Scientist: How does a small helical binder grip a site crowded with arginines and lysines, with only a few hydrophobic side chains among them? The target is a C_GCAxxG_C_C family protein from the Cyanobacteriota/Melainabacteria group.

Target sequence: MHHQKAKNIFLGRDGEIRGNCAEAVLRAFKDTMGVEENLLALAKGHGGGRAPEGYCGAYYVAKLLIEKYCCLEKTQEFEQYFKELASSLKCNEIRQARKLSCVGCVEKAAEFIATARTNKMRAQLPNLS

Starting minibinder: QSPMERLNQTEDREWPRMQQRLAQLRQEAAENPSPEARAAVEAQMEAMDEFDALFASRWEELQ

This is the structural model for those sequences.
Amino acid sequence: MHHQKAKNIFLGRDGEIRGNCAEAVLRAFKDTMGVEENLLALAKGHGGGRAPEGYCGAYYVAKLLIEKYCCLEKTQEFEQYFKELASSLKCNEIRQARKLSCVGCVEKAAEFIATARTNKMRAQLPNLS
Amino acid sequence: QSPMERLNQTEDREWPRMQQRLAQLRQEAAENPSPEARAAVEAQMEAMDEFDALFASRWEELQ
């Protein structure tokens, strides 16, 4: 659900106003996580490897969402997850590796955020498994 | 040459040029700040975002 919305925003499909990869991730969660306007404004400049240190914009804002609205301990897990799928955290390296497209990065980042929220709820209410 | 290979070649050629132009515009704006210099930086960032959307759309069609 969130990953489909993020993809539609990035591509400008299904009635969505187009946004860059960072904007797409944040806007996909705006209604469900109450994403602040300051964070949305920051994302406008962070597409195409313009996030700090050349990070992928989708990765960068997804990490911020996880830190602020989900579960801080999931940030290292997210980093490993994203590296495995995209080969790198840096935009230019991801593009050169061609293992995952920019829209793929947007989708996978959104999928992880949604899953991380579900897994945090399970961990806070520990049952068998 | 396949459509995917042509798409990748376009990105390899054009993306570094767009990054170089952005870096040049940012340096000019830092050295001589003005509304015109700032607008040029913003226009280039928008052009790069539009390129990404177009590339992603074409990539999806070839999947």

Colleague: It starts by pairing charges. Binder E11, D12 and D52 form salt bridges around target R95 and R98, while binder E46, D49 and E60 pair with target R18, R50 and K7, respectively. All structures and binding changes here come from a model's predictions, not from measurements.

Scientist: What happens to a candidate with L22->R, D49->Y and E60->V?

Colleague: It scores far below the starting design, which remains the reference, our best so far. Originally, binder L22 rests against target R50, D49 engages target N20 and R50, and E60 meets target K7 and V103. The candidate cannot be placed reliably, but removing two acids and adding an arginine plausibly suits this positive surface poorly.

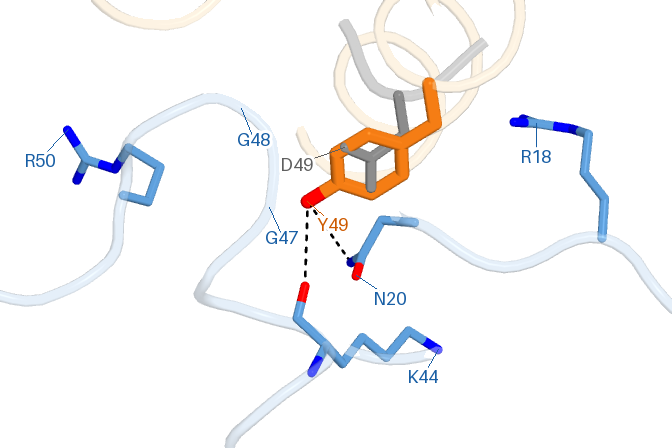
Binder D49->Y, with the old side chain gray, the new one orange, and target residues including R18, N20 and R50 blue. Throughout, dashed lines are the polar contacts of just the one model drawn; some don't hold up in repeat predictions, and the text doesn't count them.

Scientist: And D49->E, A56->F and E60->W?

Colleague: These swaps are expected to reduce affinity sharply, and no trustworthy binding arrangement emerges. Phenylalanine may crowd the spot where binder A56 meets target F10 and V103. However, lengthening the acid at 49 or losing the salt bridge to target K7 could also be responsible.

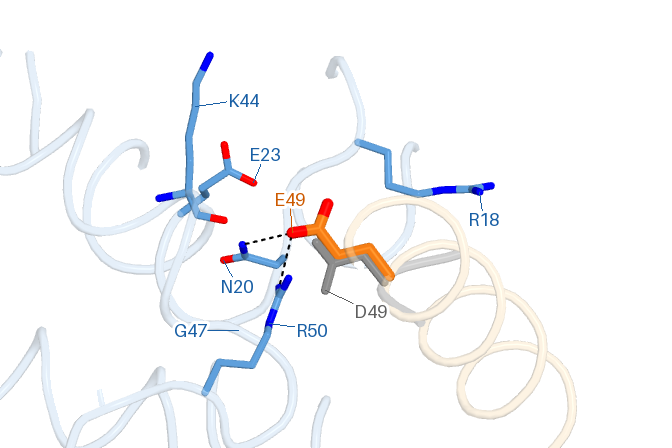
Binder D49->E beside target R18, N20 and R50.

Scientist: What about Q19->M with R26->D, in the first helix?

Colleague: Predicted affinity is about unchanged, so neither is kept. Binder Q19 hydrogen-bonds to target N92, whereas methionine only grazes it and target G48. Aspartate at 26 removes a positive charge near target R50 but finds no stable partner. A loss and a gain may cancel.

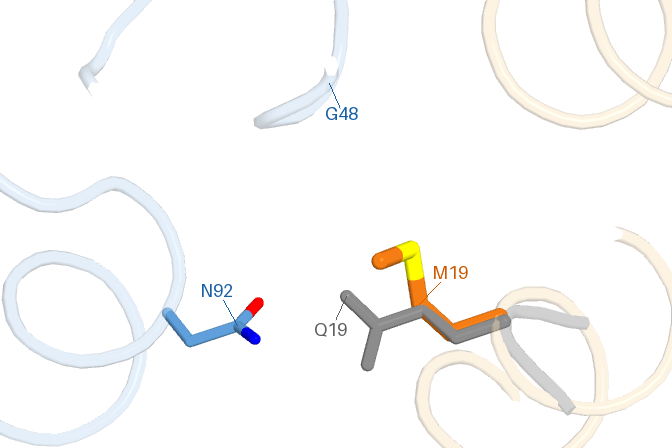
Binder Q19->M near target G48 and N92.

Scientist: How does E50->R fare alone?

Colleague: It scores above the reference and replaces it. Both side chains, on the binder's second helix, only brush target R18. The contacts don't explain the gain, and charge pairing alone would suggest the opposite.

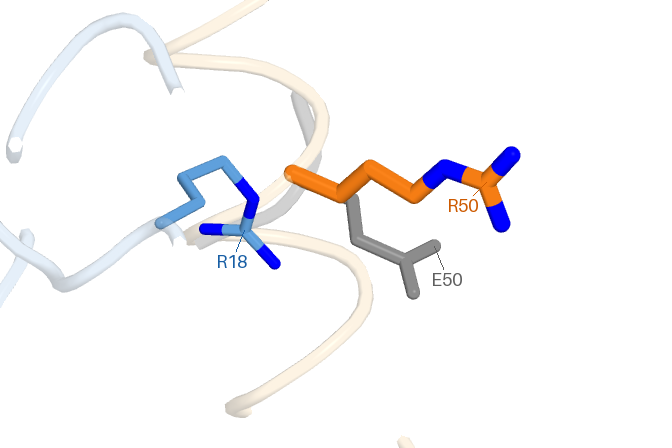
Binder E50->R next to target R18.

Scientist: With that carried forward, what do W15->K and A56->S do?

Colleague: Together they are expected to enhance affinity, and both enter the reference. Serine keeps alanine's packing against target F10 and V103 and adds hydrogen bonds to the backbone of target C102 and V103. Lysine gives up most of tryptophan's contact with target G48 and R95, and binder N8 and Q19 lose hydrogen bonds. The new hydroxyl may outweigh those losses, though this pair cannot establish that.

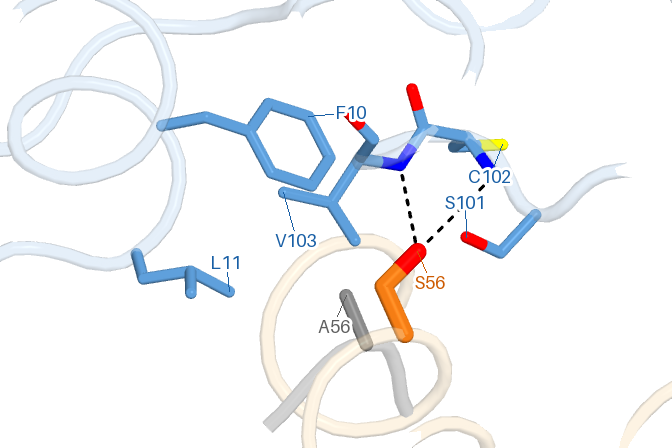
Binder A56->S among target F10, C102 and V103.

Scientist: Suppose those positions change again, to K15->M and S56->E?

Colleague: That candidate scores below the reference. Methionine, like lysine, only skims target R95. Glutamate retains the backbone hydrogen bonds, but its packing shifts from target V103 to C102. Side-chain size or charge may therefore matter alongside hydrogen bonding.

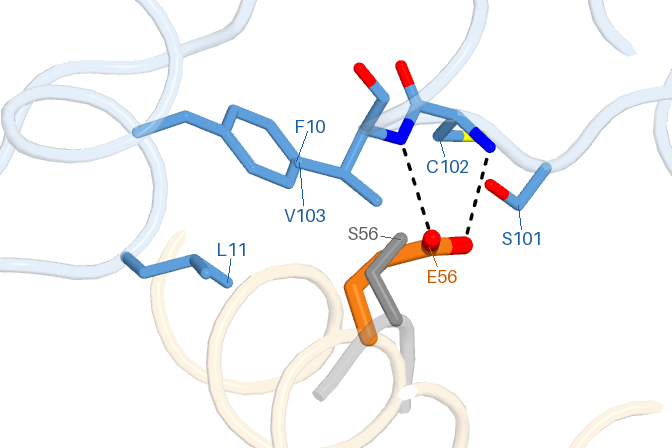
Binder S56->E with target F10, C102 and V103.

Scientist: What comes of N8->F and S57->E?

Colleague: They score about level with the reference, which stays. Phenylalanine lies against target R98, as asparagine does, and position 57 exchanges a hydrogen bond with target R13 for a salt bridge. Perhaps the cost of stripping water from the charges offsets their attraction.

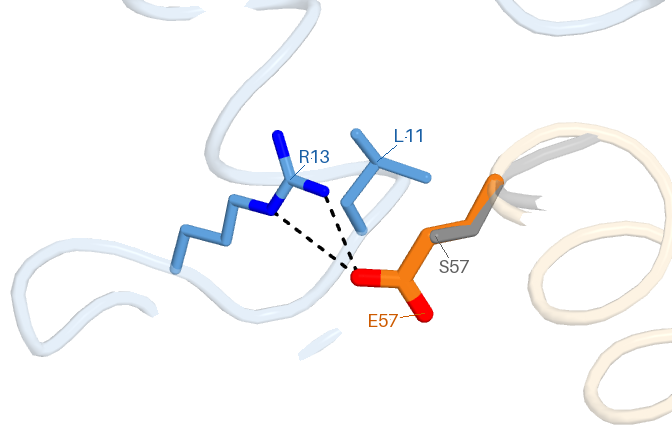
Binder S57->E near target L11 and R13.

Scientist: And N8->T, M45->E and D52->P?

Colleague: A large drop in affinity is predicted, with no dependable placement of the binder. In the reference, N8 leans on target R98, M45 on target R50, and D52 lightly meets target F10 and G48. Proline lacks the backbone hydrogen a helix needs, making it a suspect within the second helix, although the other swaps may contribute.

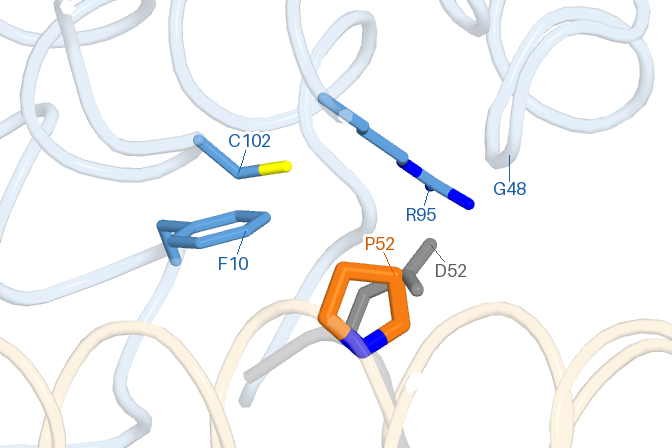
Binder D52->P amid target F10, G48, R95 and C102.

Scientist: How about D49->E with E60->K?

Colleague: This scores far below the reference, again without a reliable complex. Binder D49 hydrogen-bonds to target N20 and pairs with target R50, a geometry that a longer acid might spoil. Lysine at 60 reverses the charge that attracts target K7. Either change could be costly.

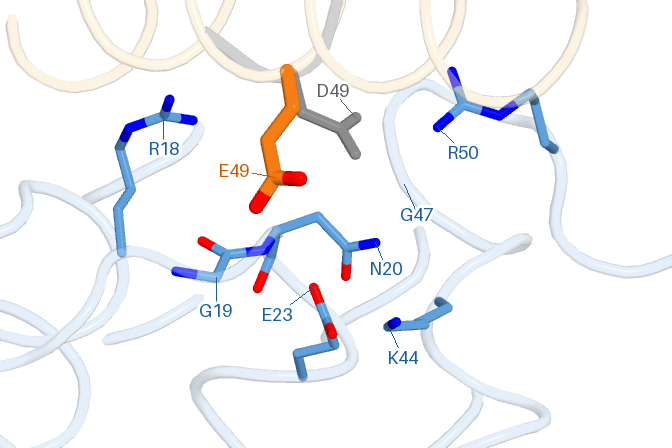
Binder D49->E, laid onto the earlier design's pose, near target R18, N20 and R50.

Scientist: What do P3->E, S56->A and R58->L give?

Colleague: They are expected to reduce affinity. Binder positions 3 and 58 have no lasting target contact before or after. Alanine at 56 still meets target F10 but loses the V103 packing and the backbone hydrogen bonds. That supports a role for serine's hydroxyl, without excluding indirect effects from the other swaps.

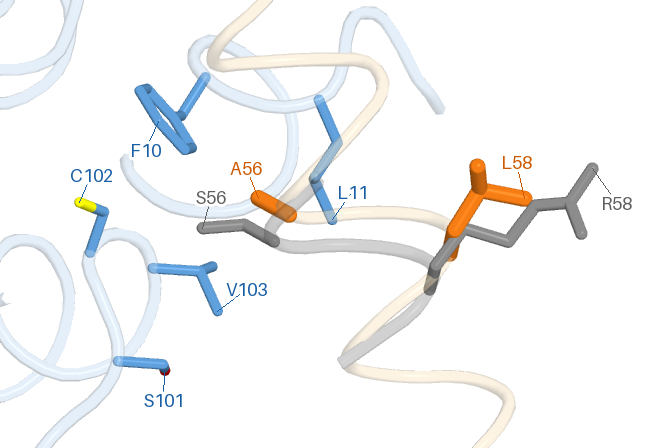
Binder S56->A and R58->L, with target F10, C102 and V103.

Scientist: What about E11->Y, A53->R and S57->Q?

Colleague: The candidate scores far below the reference. Tyrosine stays against target R95 but forfeits the salt bridge to target R98. Glutamine trades the hydrogen bond to target R13 for contact with target L11. Arginine at 53 adds packing and hydrogen bonds to the target's F10 and G19 backbone, yet brings positive charge near target R18. Poorer electrostatics may outweigh the added contacts.

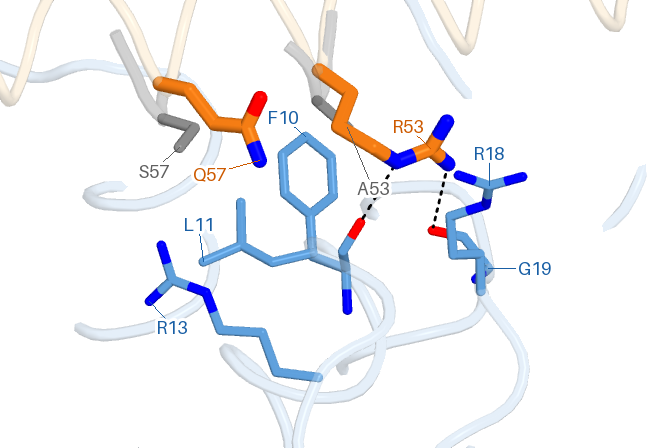
Binder A53->R and S57->Q beside target F10, L11, R13 and R18.

Scientist: Does N32->D change anything?

Colleague: Expected affinity holds steady, and so does the reference. This binder loop position makes no persistent target contact with either side chain, though binder E60 gains a hydrogen bond to target S101.

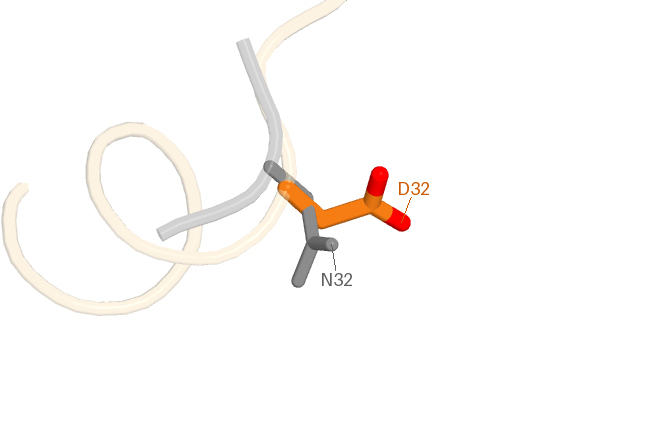
Binder N32->D, with no target residue close enough to draw.

Scientist: And R26->Y with S56->V?

Colleague: That pair is expected to reduce affinity greatly. Tyrosine removes the like charge near target R50 without gaining a partner. Valine preserves packing against target F10 and V103, but has no hydroxyl to bond with the target backbone, and binder S57 also loses its bond to target R13. I infer that packing alone serves position 56 poorly.

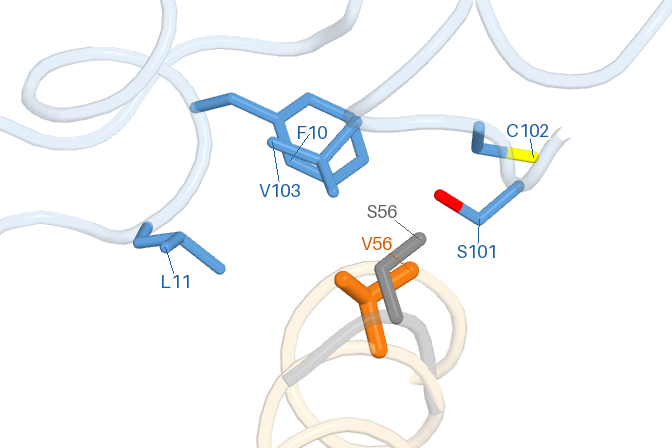
Binder S56->V against target F10, C102 and V103.

Scientist: What does S57->E do by itself?

Colleague: It scores roughly the same as the reference and is not kept. A salt bridge again replaces the hydrogen bond to target R13, while binder E60 loses its bridge to target K7, possibly offsetting any benefit.

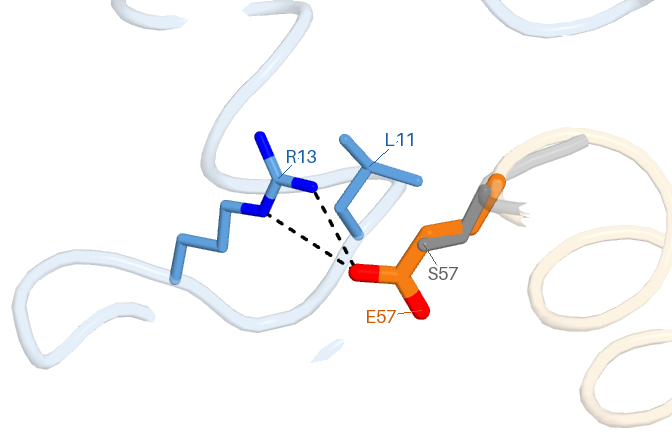
Binder S57->E alongside target L11 and R13.

Scientist: How do P35->E, M45->I and S56->E fare?

Colleague: They score below the reference. Position 35 remains off the interface. Branched isoleucine only grazes target K44 and R50, where flexible methionine nestles against that arginine. Glutamate at 56 again keeps the backbone bonds but loses packing with target V103. Either packing loss could matter.

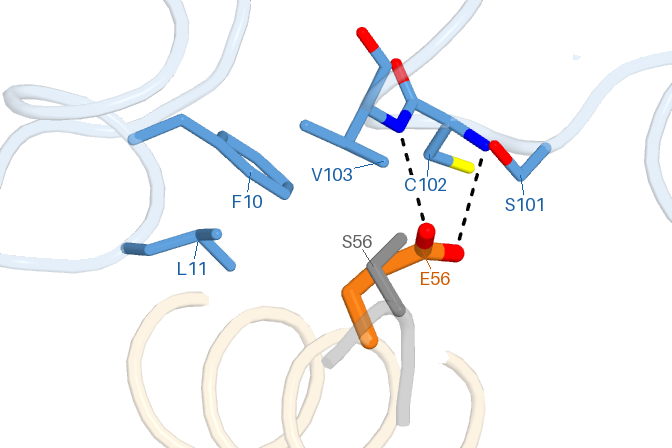
Binder S56->E near target F10, S101, C102 and V103.

Scientist: What about N8->F, K15->W and N32->D?

Colleague: This candidate is expected to enhance affinity and becomes the reference. Tryptophan restores packing against target G48 and R95, phenylalanine maintains contact with target R98, and position 32 stays clear. Binder D52 also regains its bridge to target R95. A broad ring suits a glycine surface and an arginine's flank, and the other two swaps appear earlier in neutral candidates, so tryptophan is the likeliest contributor, though it is not isolated.

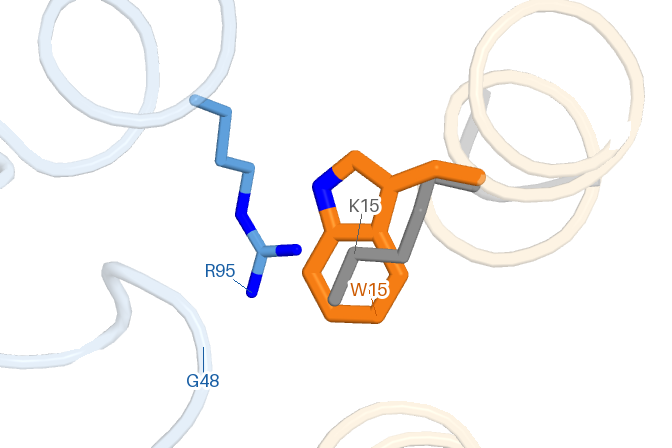
Binder K15->W beside target G48 and R95.

Scientist: From there, what do R26->F, E46->D and F55->L do?

Colleague: They score above the reference, and all are kept. Phenylalanine at 26 removes a positive charge near target R50 without making stable contact. The shorter acid at 46 retains the bridge to target R18, and leucine at 55 newly brushes target R95. Reduced repulsion could help, but earlier candidates lacking binder R26 show no gain, so the cause is unresolved.

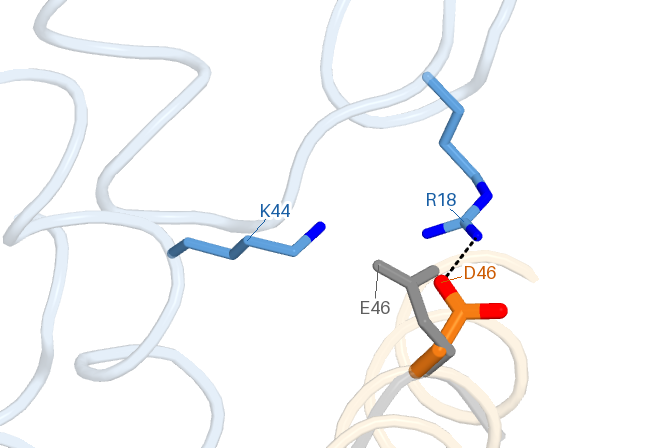
Binder E46->D near target R18 and K44.

Scientist: Which design is best overall?

Colleague: That one, which scores far above the start. It carries N8->F, R26->F, N32->D, E46->D, E50->R, F55->L and A56->S.

Final sequence: QSPMERLFQTEDREWPRMQQRLAQLFQEAAEDPSPEARAAVEAQMDAMDRFDALLSSRWEELQ

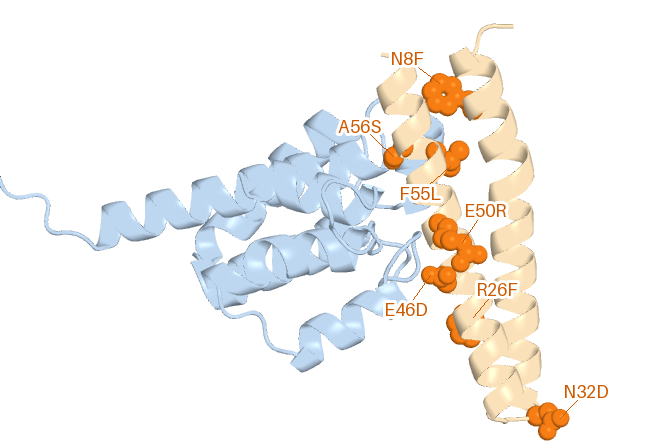
The whole final complex, with the target pale blue, the binder pale orange, and side chains that differ from the start as orange spheres.

Scientist: So what does this target want from a binder?

Colleague: The predictions favor well-placed acids: binder E11 and D52 for target R95, D12 for target R98, D46 for target R18, D49 for target N20 and R50, and E60 for target K7 and R13. They also favor a small hydrogen-bonding residue, serine, at 56 against the target's C102 and V103 backbone. Packing comes from binder W15 against target G48 and R95, F8 and W59 around target R98, and L22 and M45 against target R50.

They disfavor candidates that replace S56, put proline at 52, change D49 and E60 together, or combine arginine at 53 with the loss of E11 and S57, though each warning rests on grouped swaps. Extra negative charge is no general recipe: an acid at binder position 57 brings no predicted gain, and arginine scores above glutamate at binder position 50.